The target is NrdH-redoxin from Bacillales: MKPSVKIYTISTCSDCHQAKRYFKEHQIDFIEYNCEDNPEYAEEVLRLTGMQTVPTIVIDDQVFVGFADNFKEITALLG

The starting binder is a nanobody, numbered sequentially along its chain: QVQLVESGGGLVQAGDSLRVSCAGSGFISSFDYVGWFRQAPGKEREFVASINRGGTTFYADSVRGRFTISRDNAESMMYLQMNSLKPEDTAVYYCAAWSLIPTRGGSVTFLFYWGQGTQVTVSS

Backbone model:
């Protein structure tokens, strides 16, 4: 069963780009929420994590702040 | 230190217009974004409108076409013109300014500054 993947981003965030590159290269479907276009997504990140930091990655019910910092656990979940 | 002070709130009837203002005690033009949020009783604070450093405006779907954000950088003022007001628009309206701060590892954090709020009440 494929996991649900959501990512909160901005366009100039290099860690965000690295996460999306990984998802695309490994054919992982994801939904992107661009926080520049809708700052309410930054409020949602605050509610999810206690911080307003992107990328924030939600895999099913697990929440990760940062892609590089969580690379091992994220890739273990997604394969 | 950044201080934001709202004014212009009040009681109006459905269909009326109202303009709220925000005075910044510094260089509001130095933020990546300035804008408005609102909070109705018992609800979470929600985004209303913003304008970025380049002048591009953003609106929540619930207010698009009815509300207009503008700013006057020379006077450090920001305005929200609210037309065709509905009872659902009743809330405390907060002026905000925020910037996108790069962090270690390529992440980015949002840094917000908030005003104290002004009450807008729309009766039916």
């Amino acid at each position: 069963m494929k996991p649900s993947v959501k990512i909160y981003t901005i366009s100039t965030c290099s860690d965000c780009h690295q996460a999306k590159r990984y998802f695309k290269e490994h054919q992982i479907d994801f939904i992107e929420y661009n926080c520049e276009d809708n700052p309410e997504y930054a409020e949602e990140v605050l509610r999810l994590t206690g911080m307003q930091t992107v990328p924030t990655i939600v895999i099913d019910d697990q929440v990760f702040v940062g892609f590089a910092d969580n690379f091992k656990e994220i890739t273990a979940l997604l394969g | 230190q950044v201080q934001l002070v709202e004014s212009g709130g009040g009681l109006v009837q459905a269909g009326d217009s109202l303009r709220v203002s925000c005075a910044g005690s510094g260089f509001i033009s130095s933020f990546d974004y300035v804008g408005w949020f609102r909070q109705a009783p018992g609800k979470e604070r929600e985004f209303v409108a913003s304008i970025n450093r380049g002048g591009t405006t953003f609106y929540a779907d619930s207010v698009r076409g009815r509300f207009t954000i503008s700013r006057d950088n020379a006077e450090s003022m920001m305005y929200l013109q609210m037309n065709s007001l509905k009872p659902e628009d009743t809330a405390v309206y907060y002026c905000a300014a925020w910037s996108l701060i790069p962090t270690r590892g390529g992440s980015v954090t949002f840094l917000f500054y908030w005003g104290q709020g002004t009450q807008v009440t729309v009766s039916s």

All structures and binding effects reported here come from prediction rather than measurement.

In the first trial, Y33I is predicted to reduce affinity for the target compared with the starting design. Binder Y33, in CDR1, only grazes target E36, yet with isoleucine there the complex has no reliable pose. So marginal a contact does not explain the loss, and the starting design remains the incumbent, the best design so far.

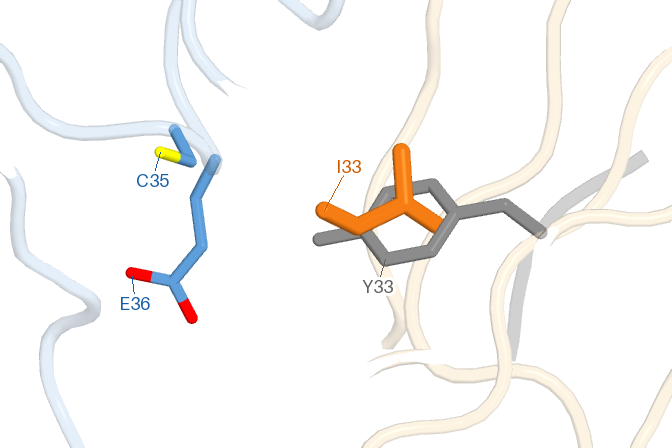
Y33I near target C35 and E36, with the old side chain in gray, the new one in orange and target residues in blue. These views use one predicted model apiece and draw its polar contacts as dashes; some don't hold up in repeat predictions, and the text doesn't count them.

The prediction for T109I, F110T and F112I together is that binding is sharply down. In the incumbent's CDR3, T109 hydrogen-bonds to target T53, and F112 rests against target Q52. Binder F110 packs among target I10, C35, A42, Q52 and V54, and its backbone hydrogen-bonds to that of Q52. The swaps remove a hydroxyl and both aromatic rings, and the variant cannot be placed with confidence. Their separate effects are unknown.

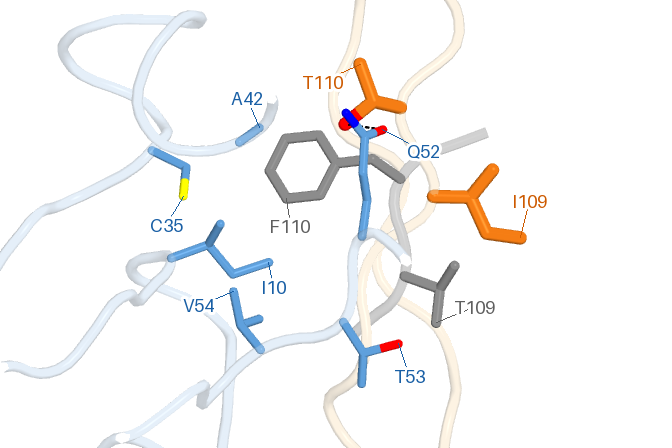
F110T and T109I with target I10, C35, A42, Q52, T53 and V54.

For F58M, G106D and F110Y, modelled binding suffers heavily. Binder F58, in CDR2, only brushes target E36 and D37, while G106, in CDR3, makes backbone hydrogen bonds with target S14 and D15. Aspartate at 106 would bring a negative charge toward D15, and tyrosine at 110 would add a hydroxyl to a largely nonpolar patch. Either could contribute, but no dependable pose emerges to tell them apart.

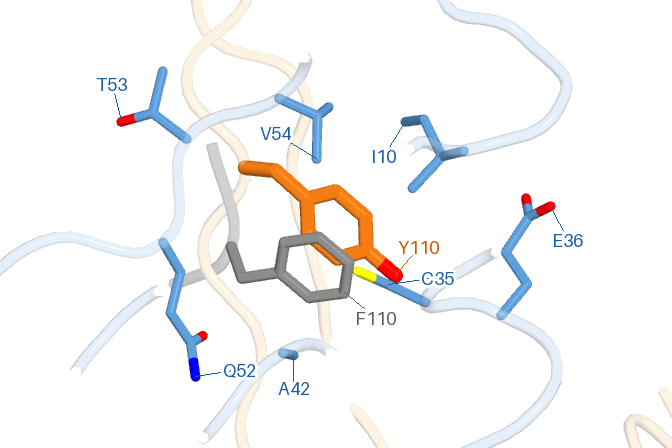
F110Y among target I10, C35, E36, A42, Q52, T53 and V54.

With Y33K, G106S and V108E, the binder's predicted affinity falls steeply. Binder V108, in CDR3, lies against target I10 and C13 and pairs its backbone with target V54. A carboxylate is a poor chemical match for those nonpolar neighbours. However, the glycine at 106 and the tyrosine at 33 are replaced as well, so the uncertain placement of this variant cannot be traced to V108E alone.

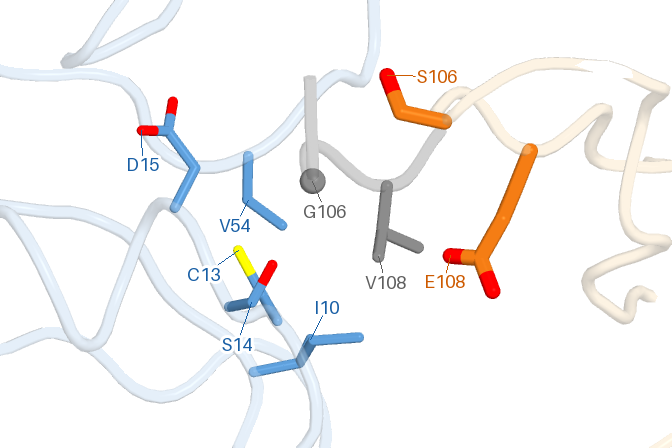
G106S and V108E, overlaid on the incumbent's pose, with target I10, C13, S14, D15 and V54.

If G105R and F110S are applied to the binder, binding is expected to go down markedly. Binder G105, in CDR3, lies at the edge of contact with target D15. Arginine could in principle pair with that acid, but the model offers no trustworthy pose in which to see it. Serine at 110 gives up the ring that packs around target I10 and V54, a plausible but unseparated cause.

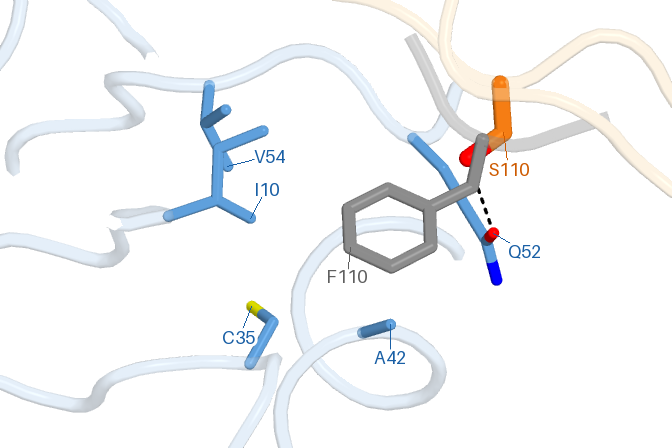
F110S with target I10, C35, A42, Q52 and V54.

W98Y, compared with the incumbent, is predicted to reduce affinity greatly. Binder W98, in CDR3, packs against P39 in a target helix, and the tyrosine variant finds no well-defined position on the target. Proline packs well against aromatic faces, but aromatic character alone is evidently insufficient here. The broader indole may cover P39 better or help support the CDR3 loop.

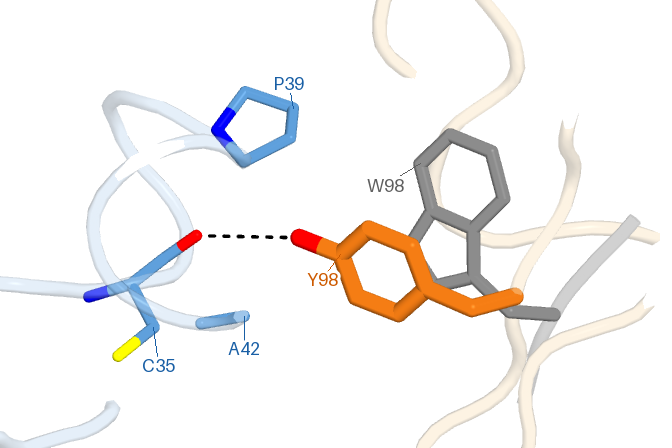
W98Y beside target C35, P39 and A42.

The computed call for S50I is that binding is far down. Binder S50, in CDR2, makes only glancing contact with target P39, and isoleucine leaves the binding mode unresolved. A larger, branched side chain may crowd the proline or neighbouring binder residues, although the original contact is too faint to establish this.

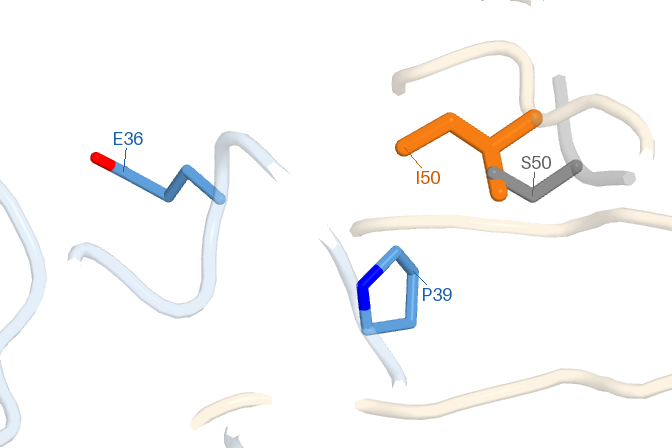
S50I near target E36 and P39.

In the trial of G106L, T109Q and F112R, predicted binding suffers severely. Leucine adds bulk where the binder's backbone meets target S14 and D15. Glutamine lengthens the side chain that bonds to target T53, and arginine replaces the ring on target Q52 with a flexible, charged group. The resulting complex is too uncertain to show which change matters most.

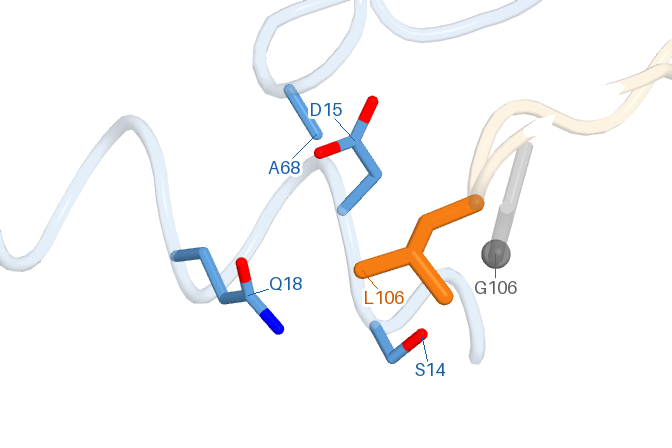
G106L with target S14, D15, Q18 and A68.

With G106N alone, modelled affinity falls a long way, and no credible pose remains. The incumbent's hydrogen bonds to target S14 and D15 use only the backbone, which asparagine could also supply. Glycine therefore probably matters because it permits a close approach or an unusual backbone conformation. That reading also fits the variants carrying aspartate, serine or leucine at this position.

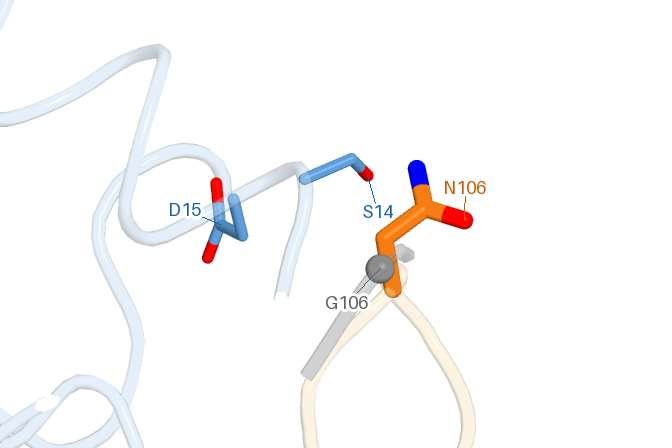
G106N beside target S14 and D15.

If Y33D, S50G and V108F are applied, binding is predicted to drop substantially. Aspartate at binder position 33 would sit near the like charge of target E36, and glycine at 50 removes the side chain next to target P39. Phenylalanine at 108 stays nonpolar but may be too large for the space beside target I10 and C13. Without a secure pose, each remains only a possible cause.

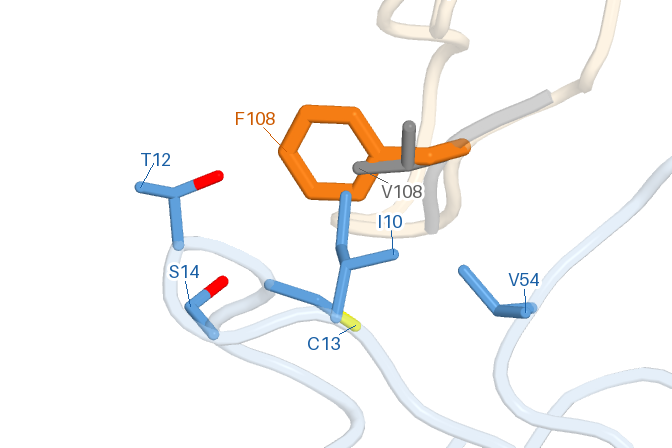
V108F with target I10, T12, C13, S14 and V54.

S107F with F110A is predicted to leave affinity far below the incumbent's. Binder S107, in CDR3, lies close to target C13, D15, T53, V54, P55 and G66 without engaging any firmly. Alanine at 110 strips away nearly all of a well-packed side chain, and the variant is not docked convincingly. The trial therefore says little about a ring at 107 by itself.

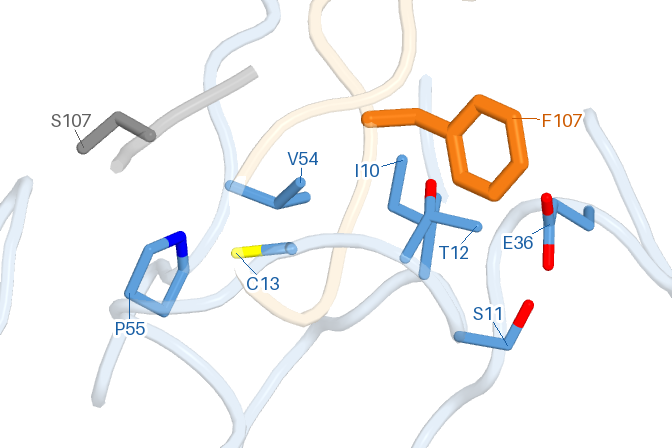
S107F, overlaid on the incumbent's pose, with target I10, S11, T12, C13, E36, V54 and P55.

For I28L, S107H and F112Y, the prediction is that binding is up. Binder H107 hydrogen-bonds to target D15 and packs against D15, T53, P55 and G66, filling out a site that serine only skims. Binder Y112 keeps the packing on target Q52, and position 28, in CDR1, has no steady target contact before or after. Elsewhere, binder F58 gains packing on target N38 and P39, while framework E44 loses its packing on target R47. The contacts suggest histidine as the main contributor, but it is not tested alone. All three swaps pass into the new incumbent.

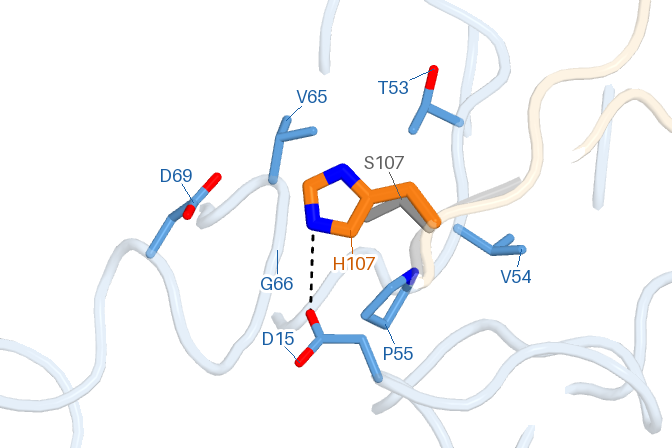
S107H with target D15, T53, V54, P55, V65, G66 and D69.

As for F110R, computed binding suffers badly. The phenylalanine it replaces sits among target I10, C35, A42, Q52 and V54, and the arginine variant has no reliable placement. With no other swap present, the loss belongs to this position. A charged group probably cannot make up for the lost ring in such nonpolar surroundings.

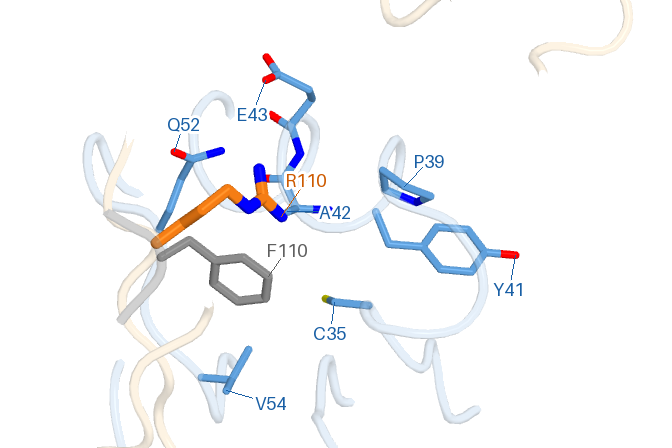
F110R, overlaid on the incumbent's pose, with target C35, P39, Y41, A42, E43, Q52 and V54.

With G105P, the binder's expected affinity falls sharply. The glycine hardly reaches target D15, so lost contact does not account for the variant's ill-defined pose. Proline restricts the backbone and removes its amide hydrogen, which may distort CDR3 just before binder G106 meets the target.

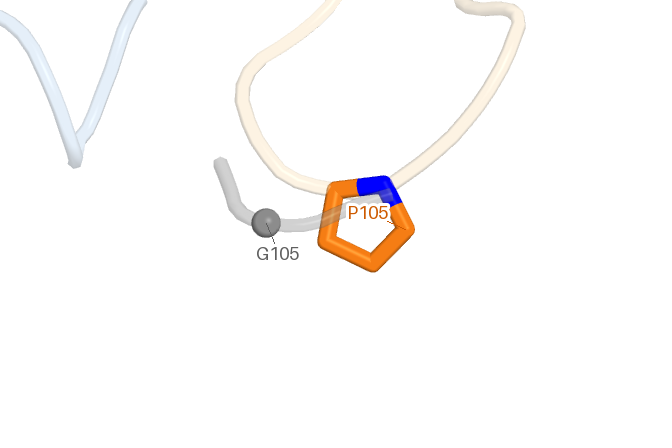
G105P, with no target residue close enough to be drawn.

If F58Q and G106N are applied, modelled binding goes down by a wide margin. In the incumbent, binder F58 packs on target N38 and P39, and G106 holds the backbone link to target S14 and D15. Neither new side chain can be located with confidence. G106N by itself causes a large predicted loss in the starting design and may be enough to explain this one, leaving the effect of F58Q open.

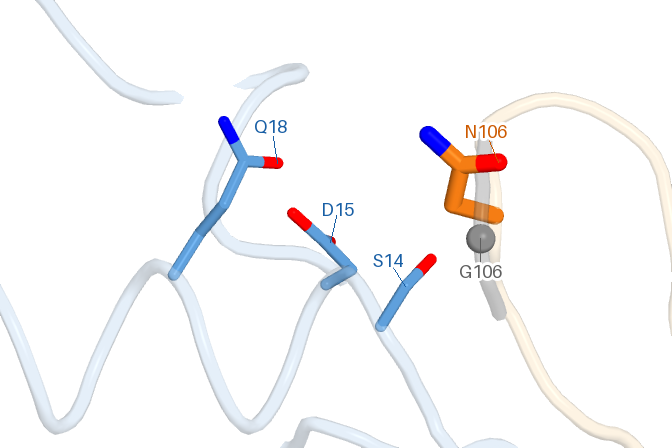
G106N with target S14, D15 and Q18.

F110L, compared with the incumbent, is predicted to weaken binding greatly. Here the new contacts can be read. Leucine retains packing on target I10 and Q52 and the backbone hydrogen bond to Q52, but no longer packs on C35, A42 or V54. Hydrophobicity alone thus appears insufficient, and the site seems to need the reach and flat shape of a phenyl ring.

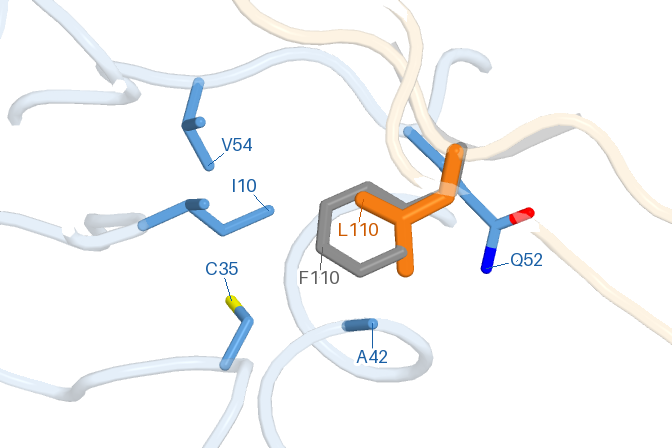
F110L among target I10, C35, A42, Q52 and V54.

The modelled verdict on Y33D with V108W is that binding is steeply down, with no settled pose. Aspartate again places an acid near target E36. Tryptophan is much larger than the valine that fits against target I10 and C13, and might disrupt the backbone pairing with target V54. Every swap tried at binder position 108 comes with one at 33, so crowding remains an inference.

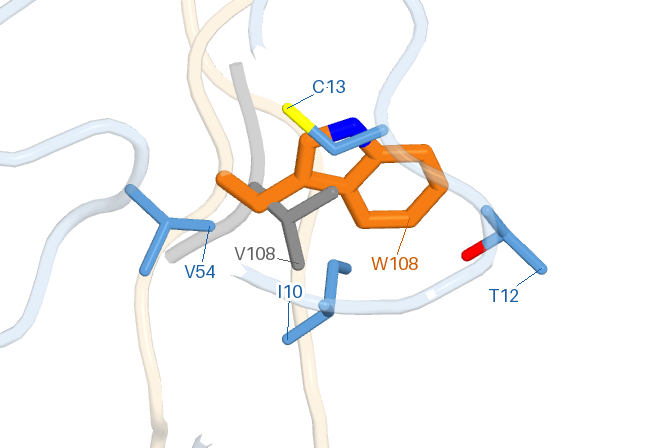
V108W with target I10, T12, C13 and V54.

In the case of H107R and T109H, predicted binding improves. Binder R107 keeps the packing on target D15, T53, P55 and G66. It gives up histidine's hydrogen bond to D15 but forms a salt bridge with target D69, as suits a long, positive side chain between acidic residues. Binder H109 preserves the hydrogen bond to target T53 and adds one to the backbone of target Q52. Either swap may contribute to the gain, and both are carried forward.

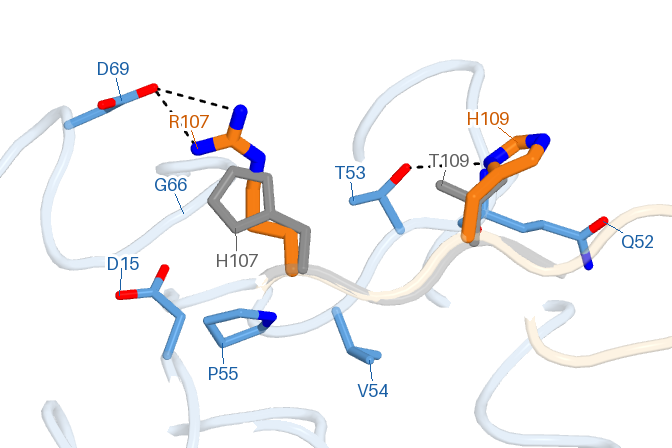
H107R and T109H with target D15, Q52, T53, V54, P55, G66 and D69.

With F58Q alone, the computed affinity of the binder rises. Glutamine no longer packs on target N38 but stays against P39, and its amide makes a hydrogen bond to the backbone of target E36, which phenylalanine's ring cannot do. Binder L100, in CDR3, also gains packing on E36. A polar side chain seems to suit this target loop, and the result supports G106N as the cause of the earlier loss when the two were combined. F58Q is retained.

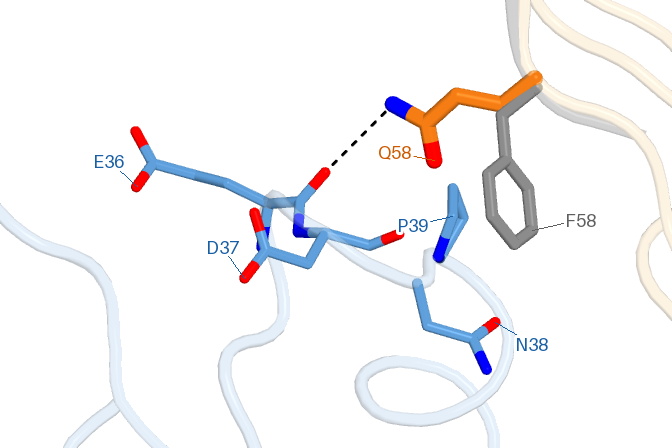
F58Q beside target E36, D37, N38 and P39.

The best design overall carries I28L, F58Q, S107R, T109H and F112Y, has a confidently modelled interface, and is predicted to bind far better than the starting design: QVQLVESGGGLVQAGDSLRVSCAGSGFLSSFDYVGWFRQAPGKEREFVASINRGGTTQYADSVRGRFTISRDNAESMMYLQMNSLKPEDTAVYYCAAWSLIPTRGGRVHFLYYWGQGTQVTVSS

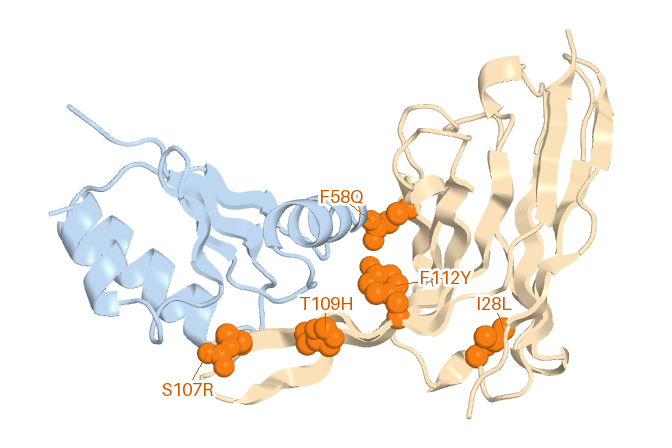
The whole final complex, with the target in pale blue, the binder in pale orange and side chains that differ from the start as orange spheres.

For this target, the predictions favor a CDR3 that combines backbone hydrogen bonds with closely fitted nonpolar side chains. Binder G106 pairs with target S14 and D15, V108 with target V54, and F110 with target Q52. The best-supported choices are glycine at 106 and phenylalanine at 110, whose ring spans target I10, C35, A42, Q52 and V54. Compact valine at 108 suits target I10 and C13, although it is never varied alone.

Around that core, the predictions favor a long, positive side chain at binder position 107 that reaches target D69, and a hydrogen-bonding one at 109 for target T53 and the Q52 backbone. They also favor an aromatic ring at 112 against target Q52 and an amide at 58 for the backbone of target E36. The binder's framework, which is never varied, covers the target helix running from P39 to R47. There, binder F37 packs on target E43 and binder F47 on target P39 and E40, while binder E44 and R45 form salt bridges with target R47 and E43, respectively.

The predictions disfavor adding a side chain at binder position 106, shrinking or charging F110, and placing proline at 105. They also argue against tyrosine at 98 and isoleucine at 33 or 50, so even a residue with little target contact should not be assumed free to change.